# A minibinder for the basic face of uS4

A single greasy leucine sits on a loop of the small ribosomal subunit protein uS4 from *Acetivibrio thermocellus*, ringed by arginines. It gives a binder somewhere to bury a nonpolar side chain on a surface otherwise dominated by positive charge. Structures and binding effects alike are the output of a structure prediction model; nothing here has been measured in a laboratory.

Target, uS4: MARYTGASCRLCRREGEKLYLKGERCTTNKCAIARRGYAPGQHGQNKKKLSEYGLQLREKQKARRYYGILEGQFRRYFEMAVKKKGITGENLLQILESRLDNVVYRMGLAVSRREARQLVRHGHFTVNGKRVDIPSYLVKVGDVIAVKEKSKSSPKMQSNKEYAAGRPRPKWLEYDAEEMSGKVVALPAREDIDLPIRENLIVELYSK

Starting minibinder, 76 residues: DDDDEEIMRLIRAIARMIIEDMIEDAEWKRDDLVHDLVYMITNGDSDPEDIIEVIEKIEKLNREIERLRMMLAALQ

The leucine is the target's L70. Around it lie R64, R65, R114, R117 and R121, and further along the site come K47, H43, R36 and R13. Between these two ends runs a less charged stretch with L50, Y53, G54 and L57.

The binder meets this surface with its long first helix. Near the start of the chain, D1 and D4 form salt bridges with the target's R13 and R36. In the middle, I7, L10, I11, I14 and M17 cover the stretch from H43 to G54. Further on, E24, D25, D31, D32 and D36 pair with arginines, while W28 lies against L70. Each mutant below is compared with the template, the best design so far.

## E6F, I14F, I18K, W28L

This mutant makes four replacements along the first helix, and a large predicted loss follows. In the template, E6 sits against the target's K47, I14 fills the space by L50 and Y53, I18 only grazes Y53 and L57, and W28 covers G68, L70 and R114. The model finds no reliable placement for the mutant, so its new contacts can't be read. Losing an acid and adding a lysine probably suits a basic surface poorly, but the four effects can't be separated. The template stays.

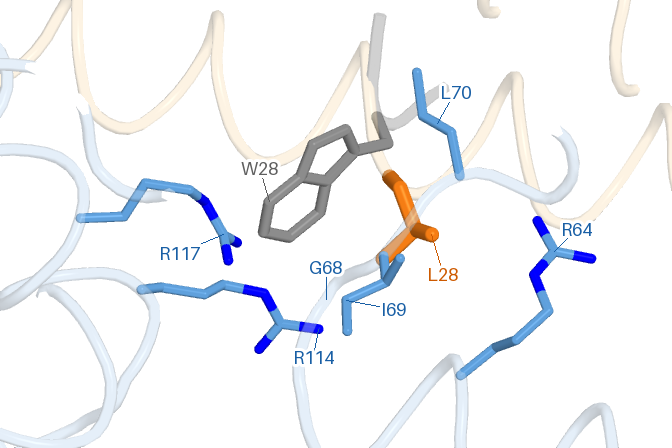
Close-up of W28L, with the old side chain gray, the new one orange and the target's R64, G68, I69, L70, R114 and R117 blue. Here and below, any dashes link polar atoms that lie close in one sampled model; some don't hold up in repeat predictions, and the text doesn't count them.

## D4S, I7R, E27K, D32T

Here two aspartates become small polar residues and two positive charges arrive. The set is expected to hurt binding, and the template is kept. S4 has no lasting contact where D4 held R36 and H43. R7 hydrogen-bonds to H43 but no longer covers K47, and T32 keeps R117 and R121 company without a salt bridge. Position 27 faces no target residue before or after. The likely reason is charge: the binder becomes less acidic against a basic partner.

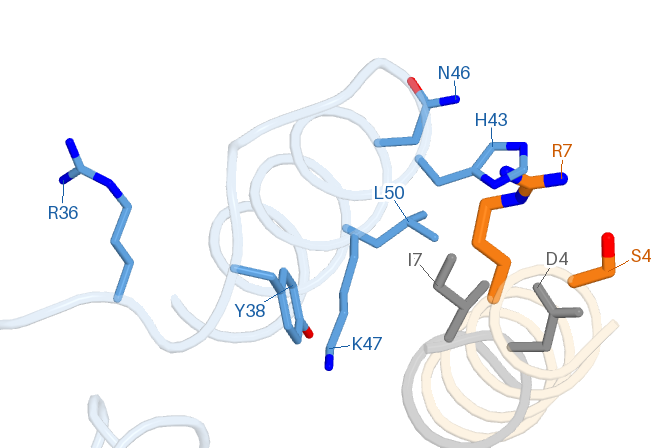
Close-up of I7R and D4S, with the target's R36, Y38, H43, N46, K47 and L50.

## D4H, L10Y, M17L, D21Y

Two acids and two nonpolar residues change together, and the mutant is predicted to weaken binding. The template is unchanged. H4 loses the contacts D4 made with R36 and H43. Y10 still lies on K47 and L50, Y21 touches L57 as well as Q61, and L17 moves from G54 to R58 as the whole pose shifts. Broad contact survives, so the loss of two negative charges is a plausible cause, though not an isolated one.

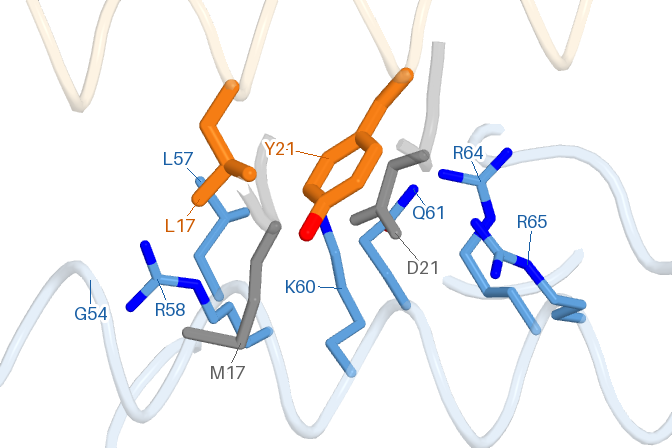
Close-up of D21Y and M17L, with the target's G54, L57, R58, K60, Q61, R64 and R65.

## D1G

Only the first residue of the binder changes, and the replacement is predicted to be neutral. The template carries on as before. D1 forms a salt bridge with the target's R13; G1 has no side chain to do so and merely comes near R36. A charge at the very end of the chain probably adds little here.

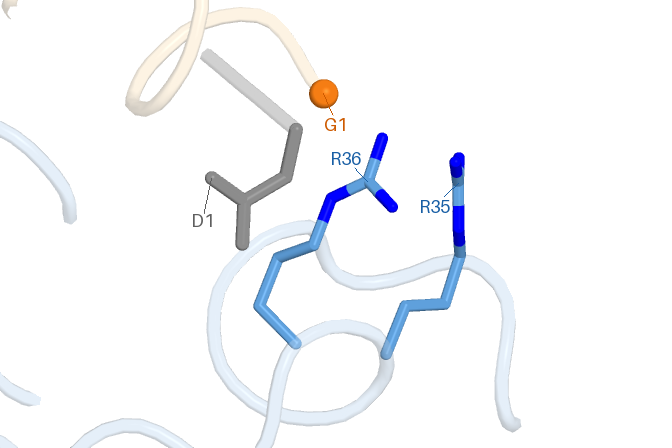
Close-up of D1G, the old binder laid onto the new pose, with the target's R35 and R36.

## I51M

This replacement lies in the binder's second helix, and no real change in binding is predicted. The template remains. I51 has no steady contact with the target, and neither does M51. One nonpolar side chain takes over from another away from the interface, which fits the flat result.

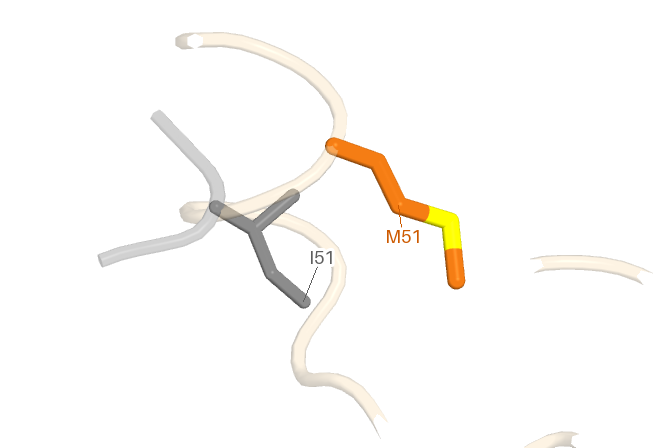
Close-up of I51M, where no target residue is close enough to be drawn.

## D21T

One aspartate in the middle of the first helix becomes threonine, a swap predicted to be neutral, so the template is not replaced. D21 rests against the target's Q61. T21 does the same and adds a hydrogen bond to it. Q61 is uncharged, so a small polar residue can plausibly stand in for the acid.

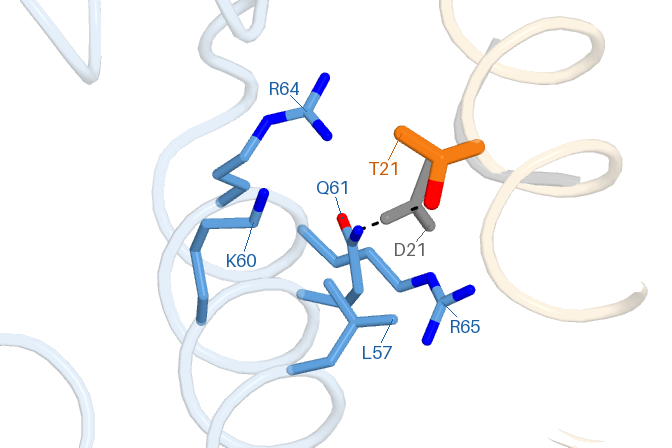
Close-up of D21T, with the target's L57, K60, Q61, R64 and R65.

## D3L, D4E, I14S, E24Y

Four contact positions change in this mutant, with a large predicted loss in binding. The template stays in place. D3 touches H43, D4 pairs with R36, I14 fills the space by L50 and Y53, and E24 forms a salt bridge with R65. No dependable pose emerges for the mutant. Serine is small and polar where I14 was nonpolar, and tyrosine can't replace the charge of E24; either could contribute, but the set does not say which matters most.

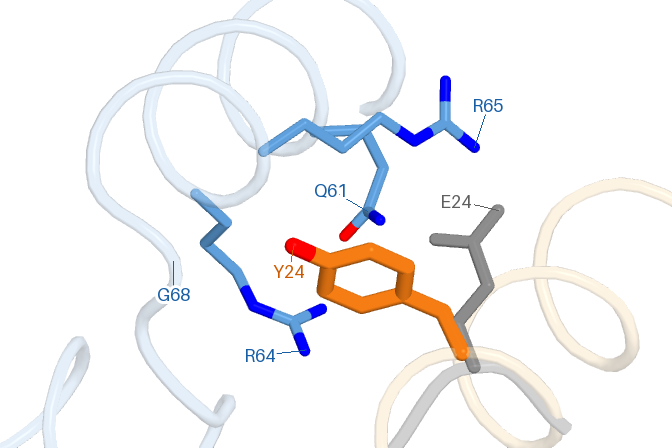
Close-up of E24Y, the mutant laid onto the template's pose, with the target's Q61, R64, R65 and G68.

## I14Q, E24I

Polarity is exchanged at two positions: a nonpolar residue becomes polar, and an acid becomes nonpolar. The pair is predicted to diminish binding greatly, and the template is retained. I14 sits on L50 and Y53, while E24 pairs with R65. Again the model cannot place the mutant with confidence. Each new side chain seems mismatched to its surroundings, glutamine beside nonpolar L50 and isoleucine beside a charged arginine.

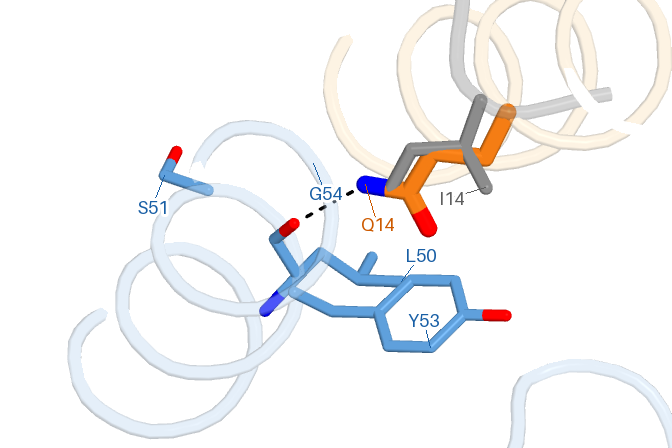
Close-up of I14Q, with the target's L50, S51, Y53 and G54.

## D3N

An aspartate near the start of the helix becomes its uncharged relative, and binding is predicted to hold level. The template does not change. N3 stays against the target's H43, as D3 does, although the nearby I7 loses its contact with K47. The two side chains are almost the same size, which may be why the contact with H43 survives.

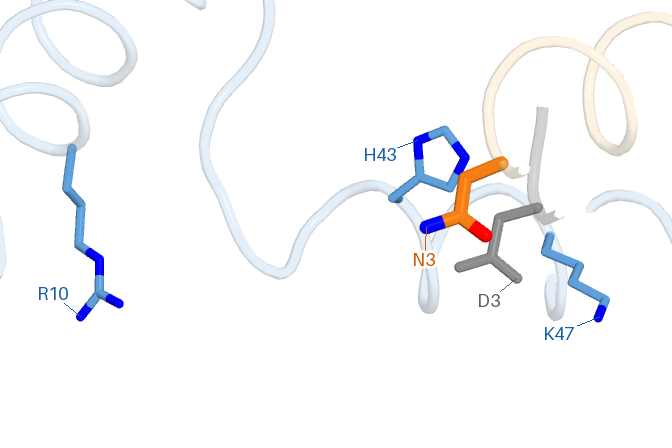
Close-up of D3N, with the target's R10, H43 and K47.

## L10F, I14L, M22E, A26N

Two nonpolar contacts are reshaped, and two positions without steady contacts become polar. The mutant is expected to hurt binding, leaving the template as it was. F10 leaves K47 for Y20 and L21 while keeping L50, and L14 holds Y53 but not L50. The pose shifts too. Neither E22 nor N26 meets the target. The larger ring at position 10 may not fit the original arrangement, but the contacts can't separate its effect from that of I14L.

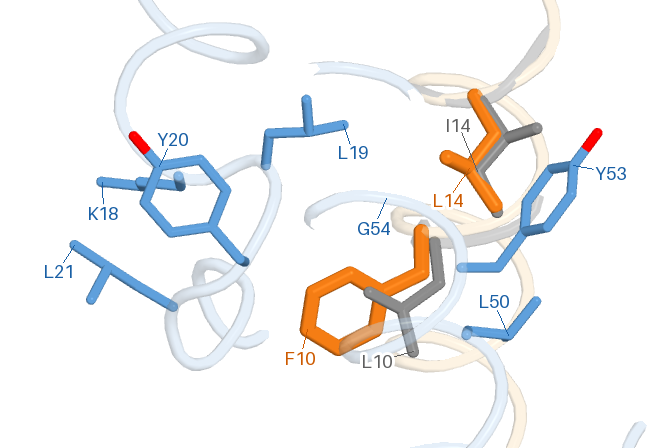
Close-up of L10F and I14L, the old binder laid onto the new pose, with the target's K18, L19, Y20, L21, L50, Y53 and G54.

## D4S, Y39D

This mutant changes both ends of the binding helix, and a predicted loss results. The template survives. S4 only brushes H43, with the salt bridge to R36 gone. At the other end, Y39 lies on H122, whereas D39 has no steady contact. Serine can't supply the charge that D4 brings to R36, a likely part of the loss.

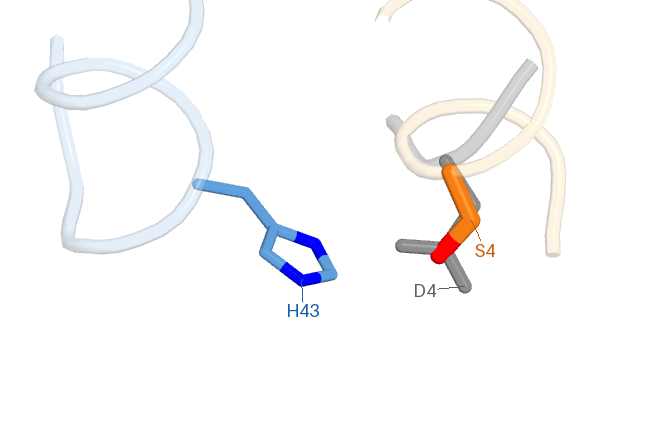
Close-up of D4S, the old binder laid onto the new pose, with the target's H43.

## M17F, D21Y

Two neighboring turns of the helix receive aromatic residues. The outcome is a large predicted loss, and the template holds. M17 sits against G54 and D21 against Q61, but the mutant has no trustworthy pose to compare. Two bulky rings may crowd this part of the site, though their separate effects are unknown.

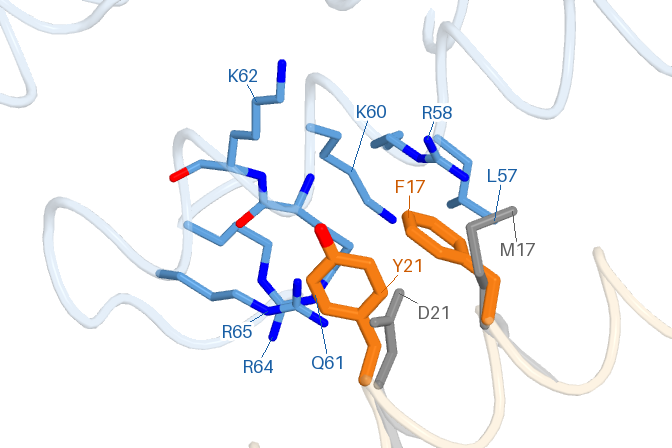
Close-up of D21Y and M17F, the mutant laid onto the template's pose, with the target's L57, R58, K60, Q61, K62, R64 and R65.

## M17D, W28E

Both replacements trade a nonpolar side chain for an acid, and together they are predicted to weaken binding. The template is kept. D17 gains a salt bridge with R58, and D25 gains one with R65. D21 also makes a hydrogen bond to R65 through its own backbone. Yet E28 only skims R65, G68 and L70, where W28 had covered L70 closely. Extra charge pairing apparently does not repay the lost nonpolar contact.

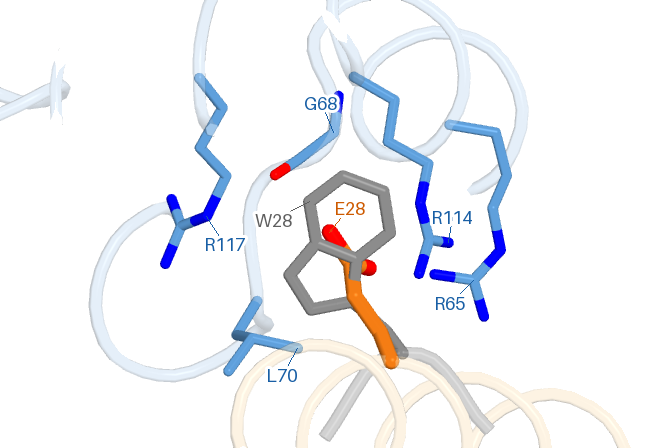
Close-up of W28E, with the target's R65, G68, L70, R114 and R117.

## H35S, Y39R

Two residues near the end of the binding helix change, and the pair is predicted to boost binding. This mutant becomes the new template. H35 rests on the target's Q118; S35 instead hydrogen-bonds to Q118 and H122. R39 keeps the contact Y39 had with H122, and E20 gains a salt bridge with R65. The small polar serine plausibly suits its polar neighbors. Why arginine is tolerated on such a basic surface is not clear from the contacts.

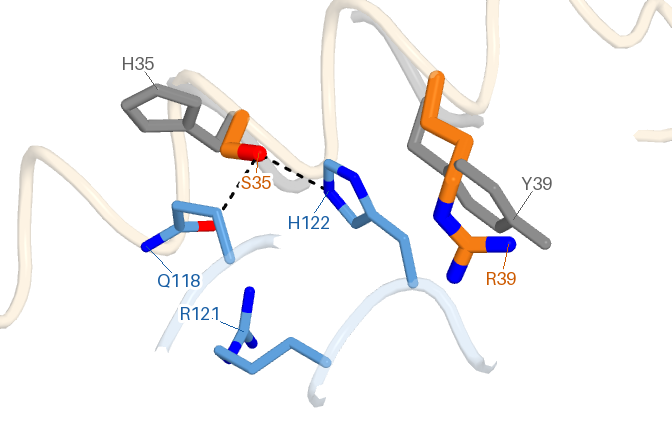
Close-up of H35S and Y39R, with the target's Q118, R121 and H122.

## W28L

One large aromatic residue gives way to a smaller nonpolar one, and a predicted gain follows. The template now carries L28 along with S35 and R39. W28 covers G68, L70 and R114; L28 keeps L70 and adds I69 and R117. Elsewhere, E20 forms a salt bridge with R58 and S35 settles against Q118. Leucine probably matches the aliphatic pair I69 and L70 well. Because this replacement is tested alone, the gain belongs to it.

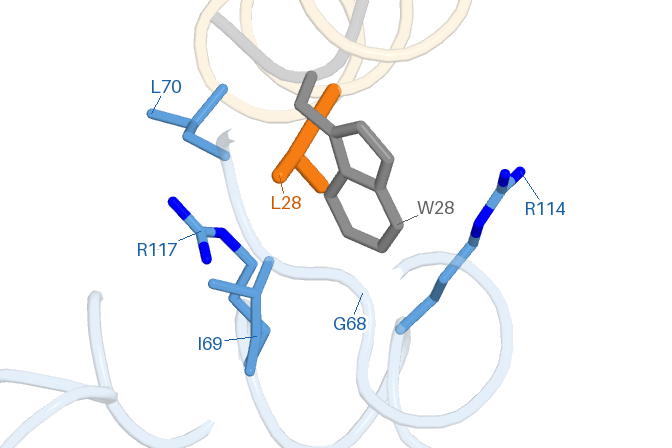
Close-up of W28L, with the target's G68, I69, L70, R114 and R117.

## M17L, I18E, M22K, E24D

Four replacements fall in the middle of the helix, and the set is predicted to strengthen binding. All four enter the template. L17 keeps the contacts with G54, L57 and R58, though the backbone hydrogen bond from position 17 to Q61 disappears. E18 gains a hydrogen bond to Y53, D24 preserves the salt bridge with R65, and K22 touches nothing steadily. Contacts by E6, I11 and E20 are lost elsewhere. The new polar contact at position 18 may help, but the gain can't be assigned to one replacement.

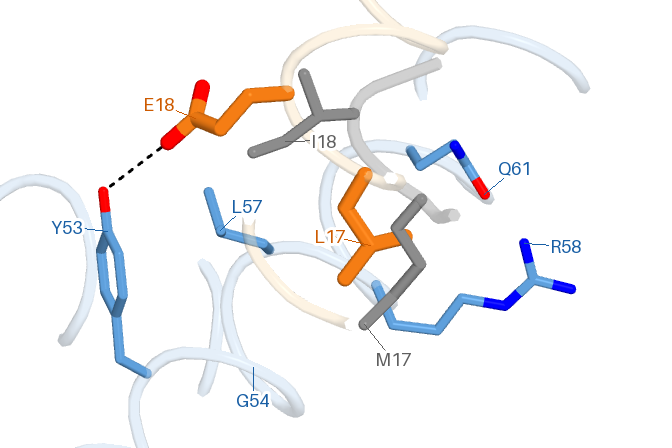
Close-up of M17L and I18E, with the target's Y53, G54, L57, R58 and Q61.

## The final design

The last template is the best design overall, with a large predicted gain over the starting minibinder and a confidently modelled interface. It combines M17L, I18E, M22K, E24D, W28L, H35S and Y39R.

Final minibinder: DDDDEEIMRLIRAIARLEIEDKIDDAELKRDDLVSDLVRMITNGDSDPEDIIEVIEKIEKLNREIERLRMMLAALQ

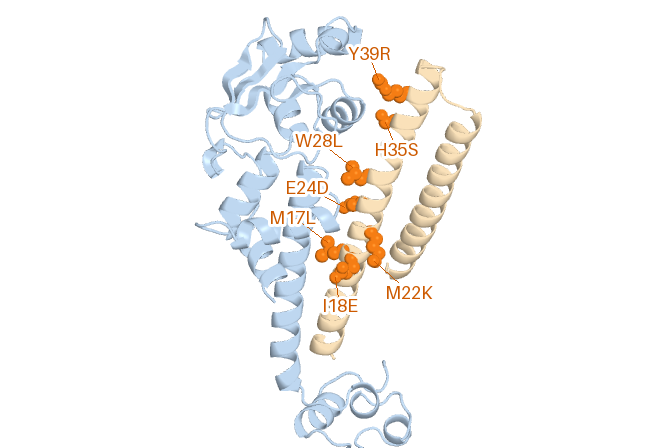
The whole final complex, with the target pale blue, the binder pale orange and the side chains that differ from the start shown as orange spheres.

## What this target wants from a binder

The predictions favor a helix with a nonpolar stripe flanked by acids. I7, L10, I14 and L17 line the stripe across H43, K47, L50, Y53, G54 and L57. Position 14 looks best left as isoleucine: phenylalanine, serine, glutamine and leucine all appear in losing sets, though never alone. Leucine at 17 appears in both a losing and a winning set, so its own value is open; phenylalanine and aspartate there have only losing records.

The clearest single lesson is at position 28, where leucine is favored over tryptophan beside I69 and L70. Glutamate there makes weak contact and belongs to a losing pair.

Acids are favored where they meet arginines: D24 with R65, D25 with R64, D31 with R114, D32 with R117 and R121, and D36 with R121. Replacing the acid at 24 with a nonpolar or aromatic residue accompanies large predicted losses, while aspartate keeps the salt bridge. D4 also looks worth keeping, although each of its replacements was tested in company. Not every acid matters equally: D1G, D3N and D21T are each predicted to be neutral alone.

Near Q118 and H122, the predictions favor serine at 35 with arginine at 39, as a pair. The main things to avoid are polar side chains in the nonpolar stripe, bulky aromatics at 17 and 21 together, and the loss of several acids at once.